The target was an ANTAR domain-containing protein.

Target sequence: MVAVTLTCSDPAPSQLTAEAVTDLIWVHSRHEDRVEHIRTRVDLNCYRIAAAIIADTPDAATMNLRHVCERALQQAPALRGWCLALT

Starting minibinder sequence: SASGTLEERFRNFLKEAFKVFEKLEAGELSEKEAKEAVKAAAKKHGFSESDGEAFTNAYIAFLRSQ

The two are predicted to dock like this:
């Protein structure tokens, strides 16, 4: 189980539901990312995303989750103004 | 490939683990009870009990963080 956080840029854009964020991550996941499960929590200006990913190490799993989230940020209009937090 | 058996065991473990976590979130289990159940599920599917504990601790931390 690894986790990442998306934060919004200032000014804050509209916020999605946890379910909508989860669906966007699934849509932008690929077979090679090996994502098996996703859970999302929505807080003020924050999406916290946890995923179960098949990988050799936790660091590799985290990198895969970051890649999926970066792809979603680049491609999904609903995530405009959001960015991937460091660590 | 040989990893296909590992993948089946991981998916089956996840199925059981997330049923436990749903009960935890509903208040039907304590954190201690959830931890023990997930450790047992880990062992059942060929993972260590410490792997199950670490997985549970990561999920509980995810639920609690602000």
């Amino acid at each position: 189980m690894v986790a990442v956080t998306l934060t919004c840029s200032d000014p804050a854009p509209s916020q999605l539901t946890a379910e909508a964020v989860t669906d966007l991550i699934w849509v932008h996941s690929r077979h090679e990312d090996r994502v098996e499960h996703i859970r999302t929590r929505v807080d003020l200006n924050c999406y916290r995303i946890a995923a179960a990913i098949i990988a050799d190490t936790p660091d590799a799993a985290t990198m895969n989750l970051r890649h999926v989230c970066e792809r979603a940020l680049q491609q999904a209009p609903a995530l405009r103004g959001w960015c991937l937090a460091l660590t | 490939s040989a990893s296909g058996t590992l993948e089946e065991r991981f998916r089956n473990f996840l199925k059981e683990a997330f049923k436990v976590f749903e009960k935890l979130e509903a208040g039907e289990l304590s954190e201690k009870e959830a931890k023990e159940a997930v450790k047992a599920a880990a062992k059942k599917h060929g993972f260590s009990e410490s792997d199950g504990e670490a997985f549970t601790n990561a999920y509980i931390a995810f639920l609690r963080s602000q």

Nothing was measured in the laboratory; every structure and every outcome was a computed prediction.

## Candidate 1

The binder with F62->Q was predicted to be a far weaker hit than its parent, the starting design. In the parent, F62 on helix 3 lay against target strand residues R39, T40, R41, R48, I49 and A50, with a backbone hydrogen bond to R48. The glutamine variant could not be placed reliably, perhaps because an amide cannot replace a broad nonpolar ring.

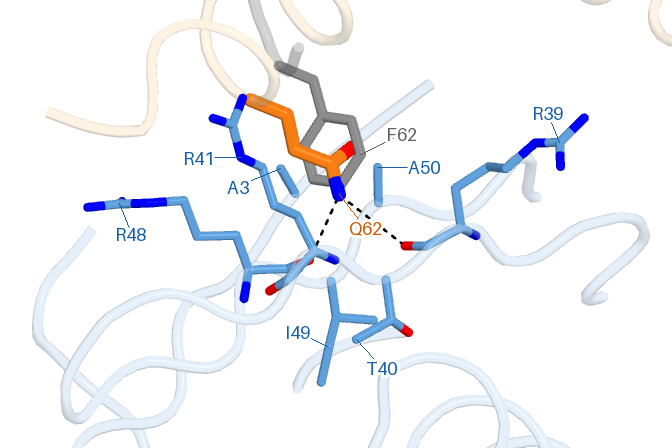
F62->Q, with the old side chain gray, the new one orange, and target residues including R39, R41, R48 and A50 blue. Each close-up shows one of several predicted models, with close polar atoms joined by dashes; some don't hold up in repeat predictions, and the text doesn't count them.

## Candidate 2

The predicted effect of F55->V was to weaken binding. F55, on binder helix 3, had covered target M1 and A52. Valine is also hydrophobic but may be too short to reach them, although no dependable complex emerged to confirm this.

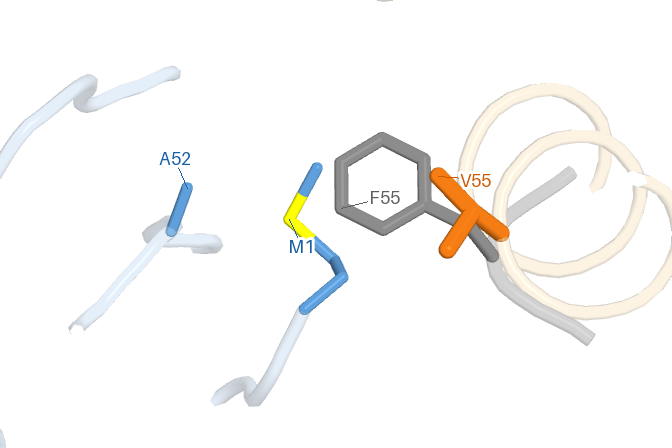
F55->V beside target M1 and A52.

## Candidate 3

As a variant of the parent, F18->E was a weaker predicted binder. The ring on binder helix 1 had rested against target M1 and H37. The variant's placement was uncertain, but a carboxylate probably suits methionine poorly and is costly to shield from water.

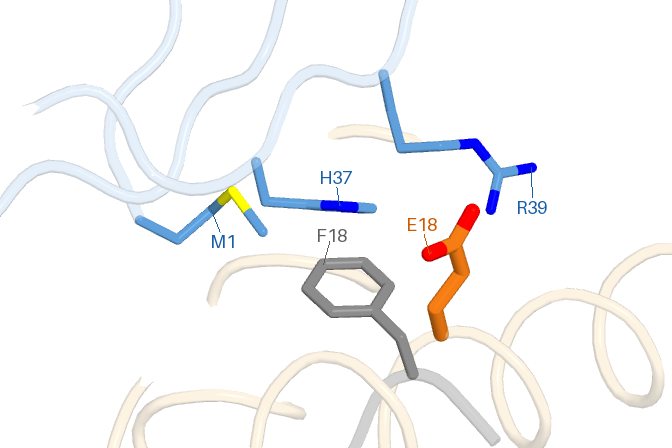
F18->E beside target M1, H37 and R39.

## Candidate 4

With F62->L, the binder was modelled as a weaker hit than the parent. No trustworthy arrangement was found, yet the penalty was smaller than with glutamine. Leucine may preserve some nonpolar contact around target I49 and A50 while lacking a flat face for the nearby arginines.

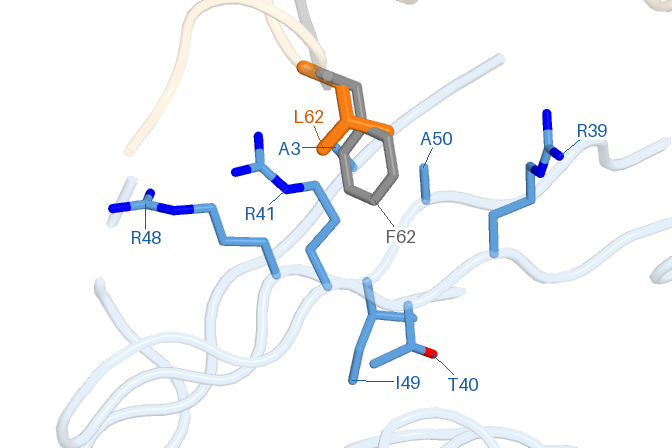
F62->L beside target R39, R48, I49 and A50.

## Candidate 5

The computed effect of F62->D was to weaken binding greatly. Aspartate might seem a natural partner for target R39, R41 and R48, but it gave no well-defined complex. The site apparently valued nonpolar bulk above complementary charge.

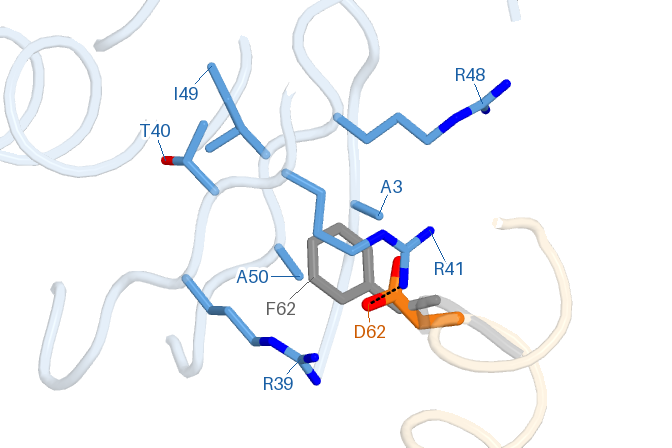
F62->D beside target R39, R41, R48 and A50.

## Candidate 6

Relative to the parent, F55->Y + Y59->Q was a far weaker predicted binder. The first mutation added a hydroxyl to the ring that had met target M1 and A52. The second removed a helix 3 tyrosine that had leaned on target R39 and hydrogen bonded to it. Either could have contributed, and the unreliable geometry did not distinguish them.

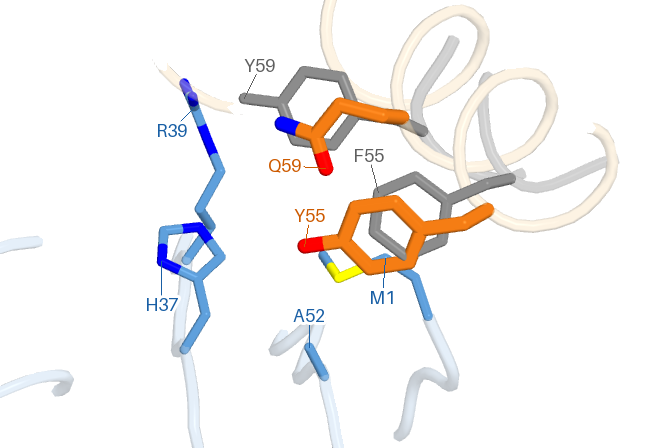
F55->Y + Y59->Q beside target M1, H37, R39 and A52.

## Candidate 7

The binder with S65->G was predicted to be a stronger hit and became the parent. Binder loop residue S65 had made backbone and side-chain hydrogen bonds to target R48, which glycine only grazed. Elsewhere, binder E25 gained a salt bridge to target R41. Glycine's flexibility may have allowed a better fit, though the local contacts alone did not explain the gain.

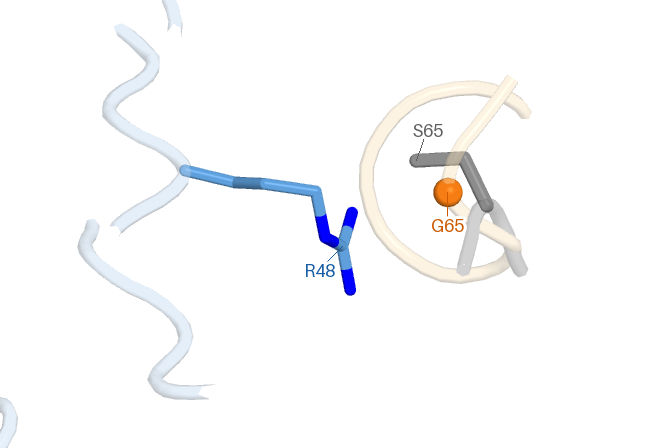
S65->G beside target R48.

## Candidate 8

The modelled effect of E7->P + L14->V was to strengthen binding, and both helix 1 mutations were carried forward. Position 7 gave up its salt bridge to target R34 but stayed against I54. Position 14 exchanged target E36 for H37 while keeping A52, and binder F10 additionally reached target I53. The smaller side chains may have let the helix settle closer, but neither mutation was tested alone.

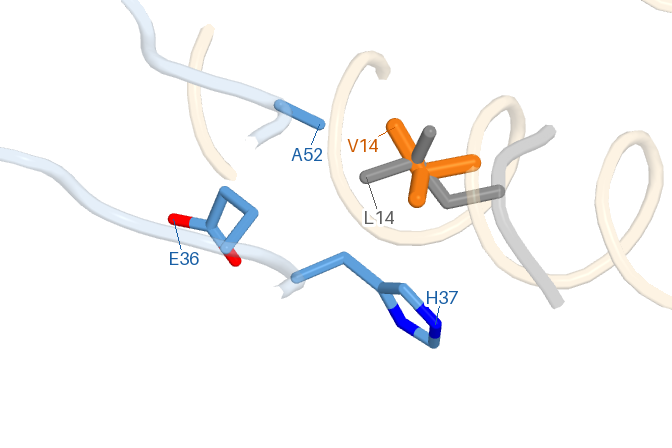
L14->V beside target E36, H37 and A52.

## Candidate 9

As a variant of the new parent, L63->F was expected to bind far more weakly. L63, on binder helix 3, had only brushed target R41 and R48, and the variant had no convincing placement. The larger ring may have crowded the neighbouring binder F62.

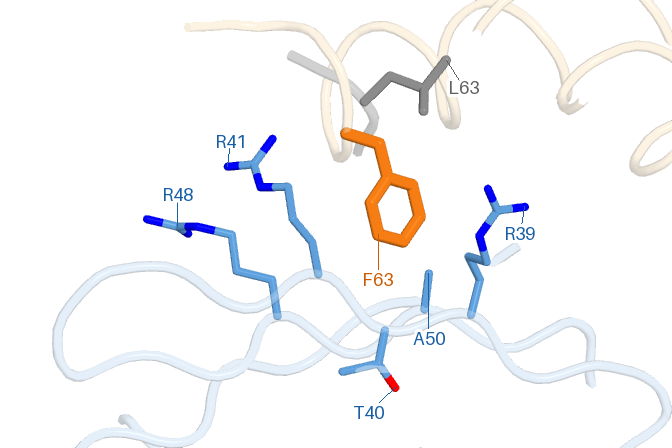
L63->F beside target R39, T40, R41, R48 and A50.

## Candidate 10

With L63->I, the binder was predicted to be a hit comparable to the parent, which was retained. Isoleucine skimmed target R41 and R48 just as leucine had, consistent with a peripheral position that tolerates a side chain of the same size.

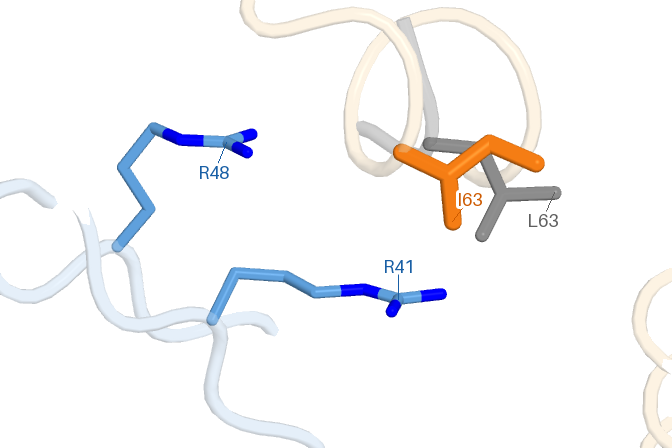
L63->I beside target R41 and R48.

## Candidate 11

The predicted effect of E22->D was to strengthen binding, and this candidate became the parent. On binder helix 1, E22 had scarcely met target R39, whereas D22 formed a salt bridge with it. The same arginine also regained a salt bridge from binder E25 and a hydrogen bond from binder Y59. The shorter acid plausibly held it where these partners could engage it together.

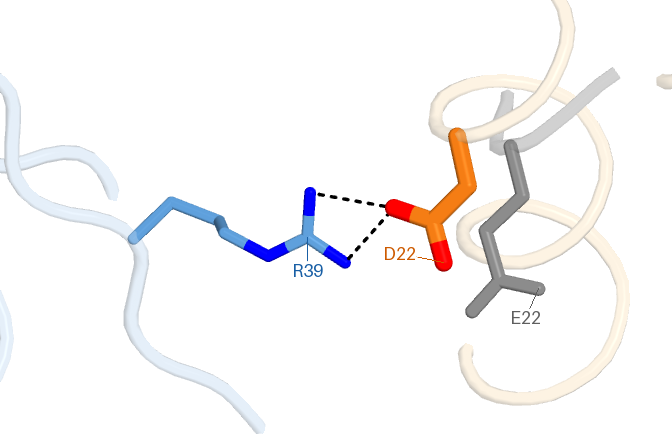
E22->D beside target R39.

## Candidate 12

Compared with that parent, A58->W was a far weaker binder in the prediction. On binder helix 3, alanine had touched target M1, while tryptophan also reached V2, A3 and A50, and binder F62 picked up target A3. However, binder F10 lost target I53, binder F55 lost target A52, and binder Y59 lost its hydrogen bond to target R39. The bulky ring probably acted as a wedge, adding contacts at the expense of better ones.

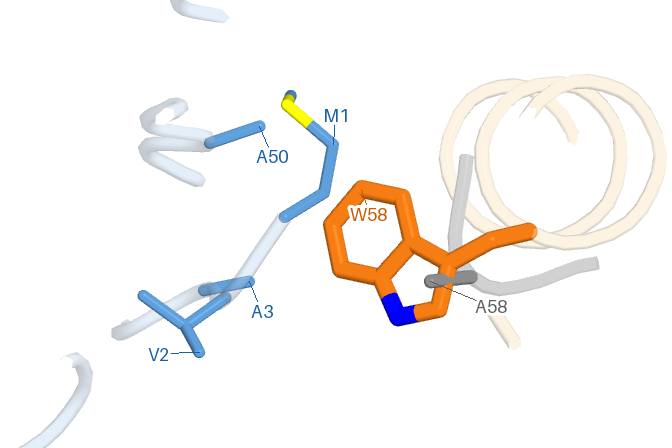
A58->W beside target M1, V2, A3 and A50.

## Candidate 13

The binder with E25->K + F55->E was computed to be a much weaker hit than the parent. Lysine reversed the charge that had paired with target R39 and R41, while glutamate replaced the ring covering target M1 and A52. Both changes looked chemically unfavorable, but no credible complex was obtained and their effects could not be separated.

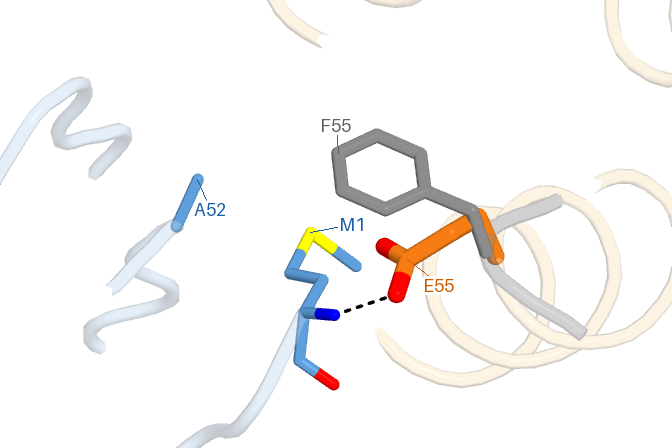
F55->E beside target M1 and A52.

## Candidate 14

L63->I, now made in the parent carrying D22, was predicted to leave binding about as it was. Contact with target R41 and R48 was again marginal before and after the mutation, and leucine was kept.

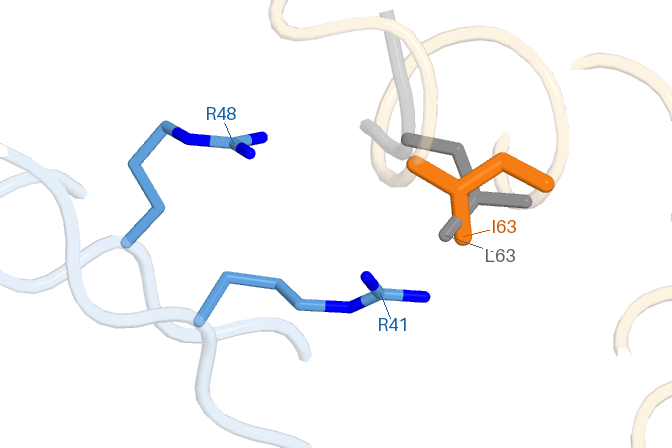
L63->I beside target R41 and R48.

## Candidate 15

As a variant of the parent, F10->D was a far weaker predicted binder. F10, on binder helix 1, had spanned target E36, A52, I53 and I54. Aspartate kept only I54, and binder P7 lost its own contact with that residue. The ring likely anchored this end of the helix, and an acid near target E36 may have added repulsion.

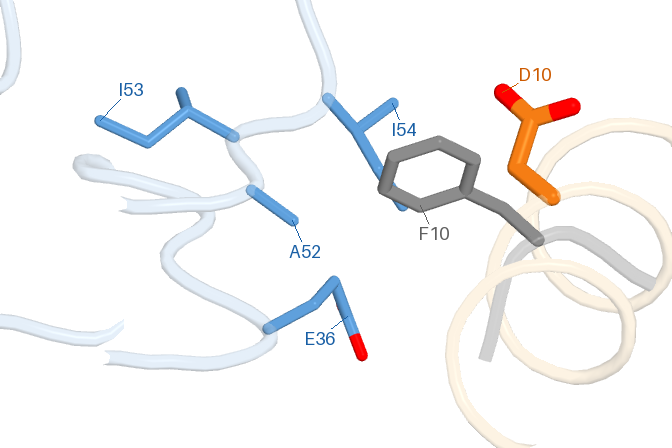
F10->D beside target E36, A52, I53 and I54.

## Candidate 16

With R11->H + F18->P, the binder was modelled as a far weaker hit than the parent. On helix 1, position 11 traded a salt bridge with target E36 for a hydrogen bond. Position 18 lost target M1, kept H37, and met R39 through a backbone hydrogen bond in place of packing. Binder P7 also left target I54, and new contacts from binder V14 to target E36 and binder Y59 to target R41 did not compensate. Proline may have distorted the helix, although its share of the loss was not isolated.

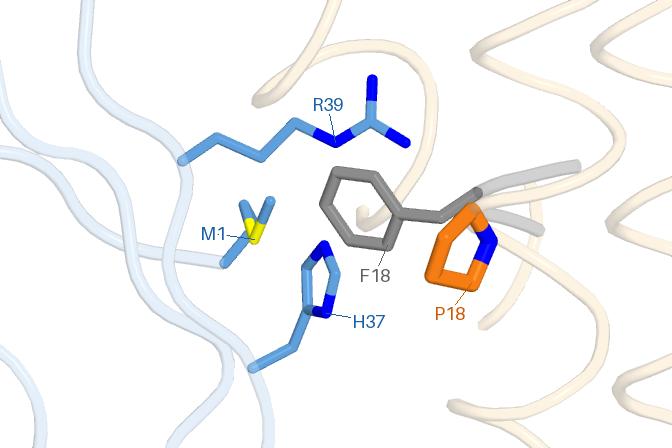
F18->P beside target M1, H37 and R39.

## Candidate 17

The computed effect of F18->R was to weaken binding. Arginine stayed against target H37, hydrogen bonded to it, and made a backbone hydrogen bond to target R39. It also lost the ring's contact with target M1 and brought positive charge close to R39, which together probably outweighed the new bonds.

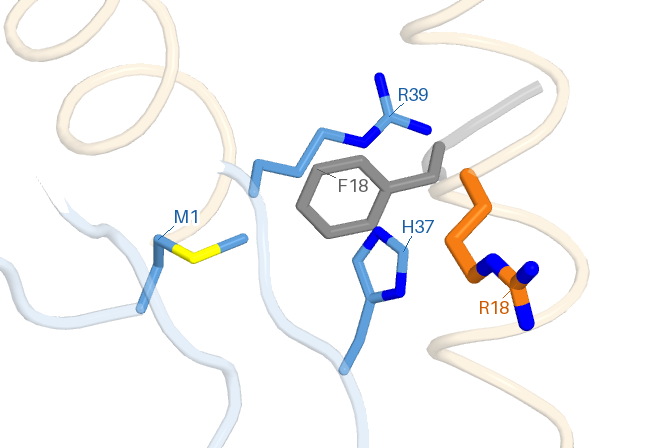
F18->R beside target M1, H37 and R39.

## The resulting design

The best design was candidate 11, which carried E7->P + L14->V + E22->D + S65->G. It was predicted to bind far better than the start, with a confidently modelled interface.

Final sequence: SASGTLPERFRNFVKEAFKVFDKLEAGELSEKEAKEAVKAAAKKHGFSESDGEAFTNAYIAFLRGQ

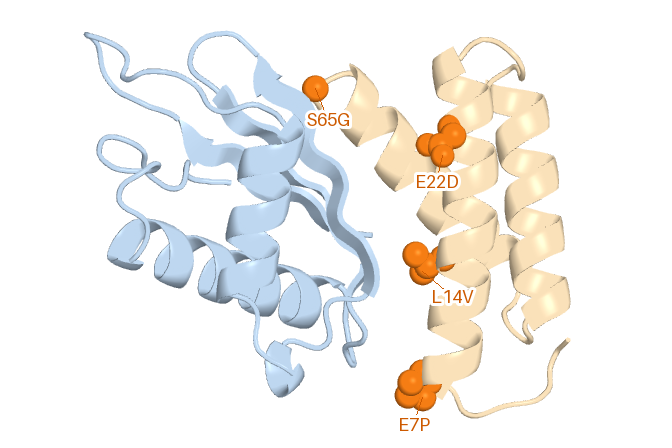
The whole final complex, with the target pale blue, the binder pale orange, and side chains that differ from the start as orange spheres.

The predictions favored an aromatic face spread across binder helices 1 and 3. It placed F10 against target E36 and A52 to I54, F18 against target M1, H37 and R39, F55 against target M1 and A52, and F62 among the target's arginines beside I49 and A50. Every replacement tried at these phenylalanines fared worse, including the hydrophobic ones. Around them, the favored design matched the target's charges, with binder D22 and E25 and the hydrogen-bonding Y59 at target R39, binder E25 also at target R41, and binder R11 at target E36.

Elsewhere on the binder, the predictions favored modest size: proline at 7 together with valine at 14, alanine at 58, leucine or isoleucine at 63, and glycine at 65. They argued against large rings at 58 or 63, positive charge near target R39, and polar or charged side chains in place of the interface phenylalanines.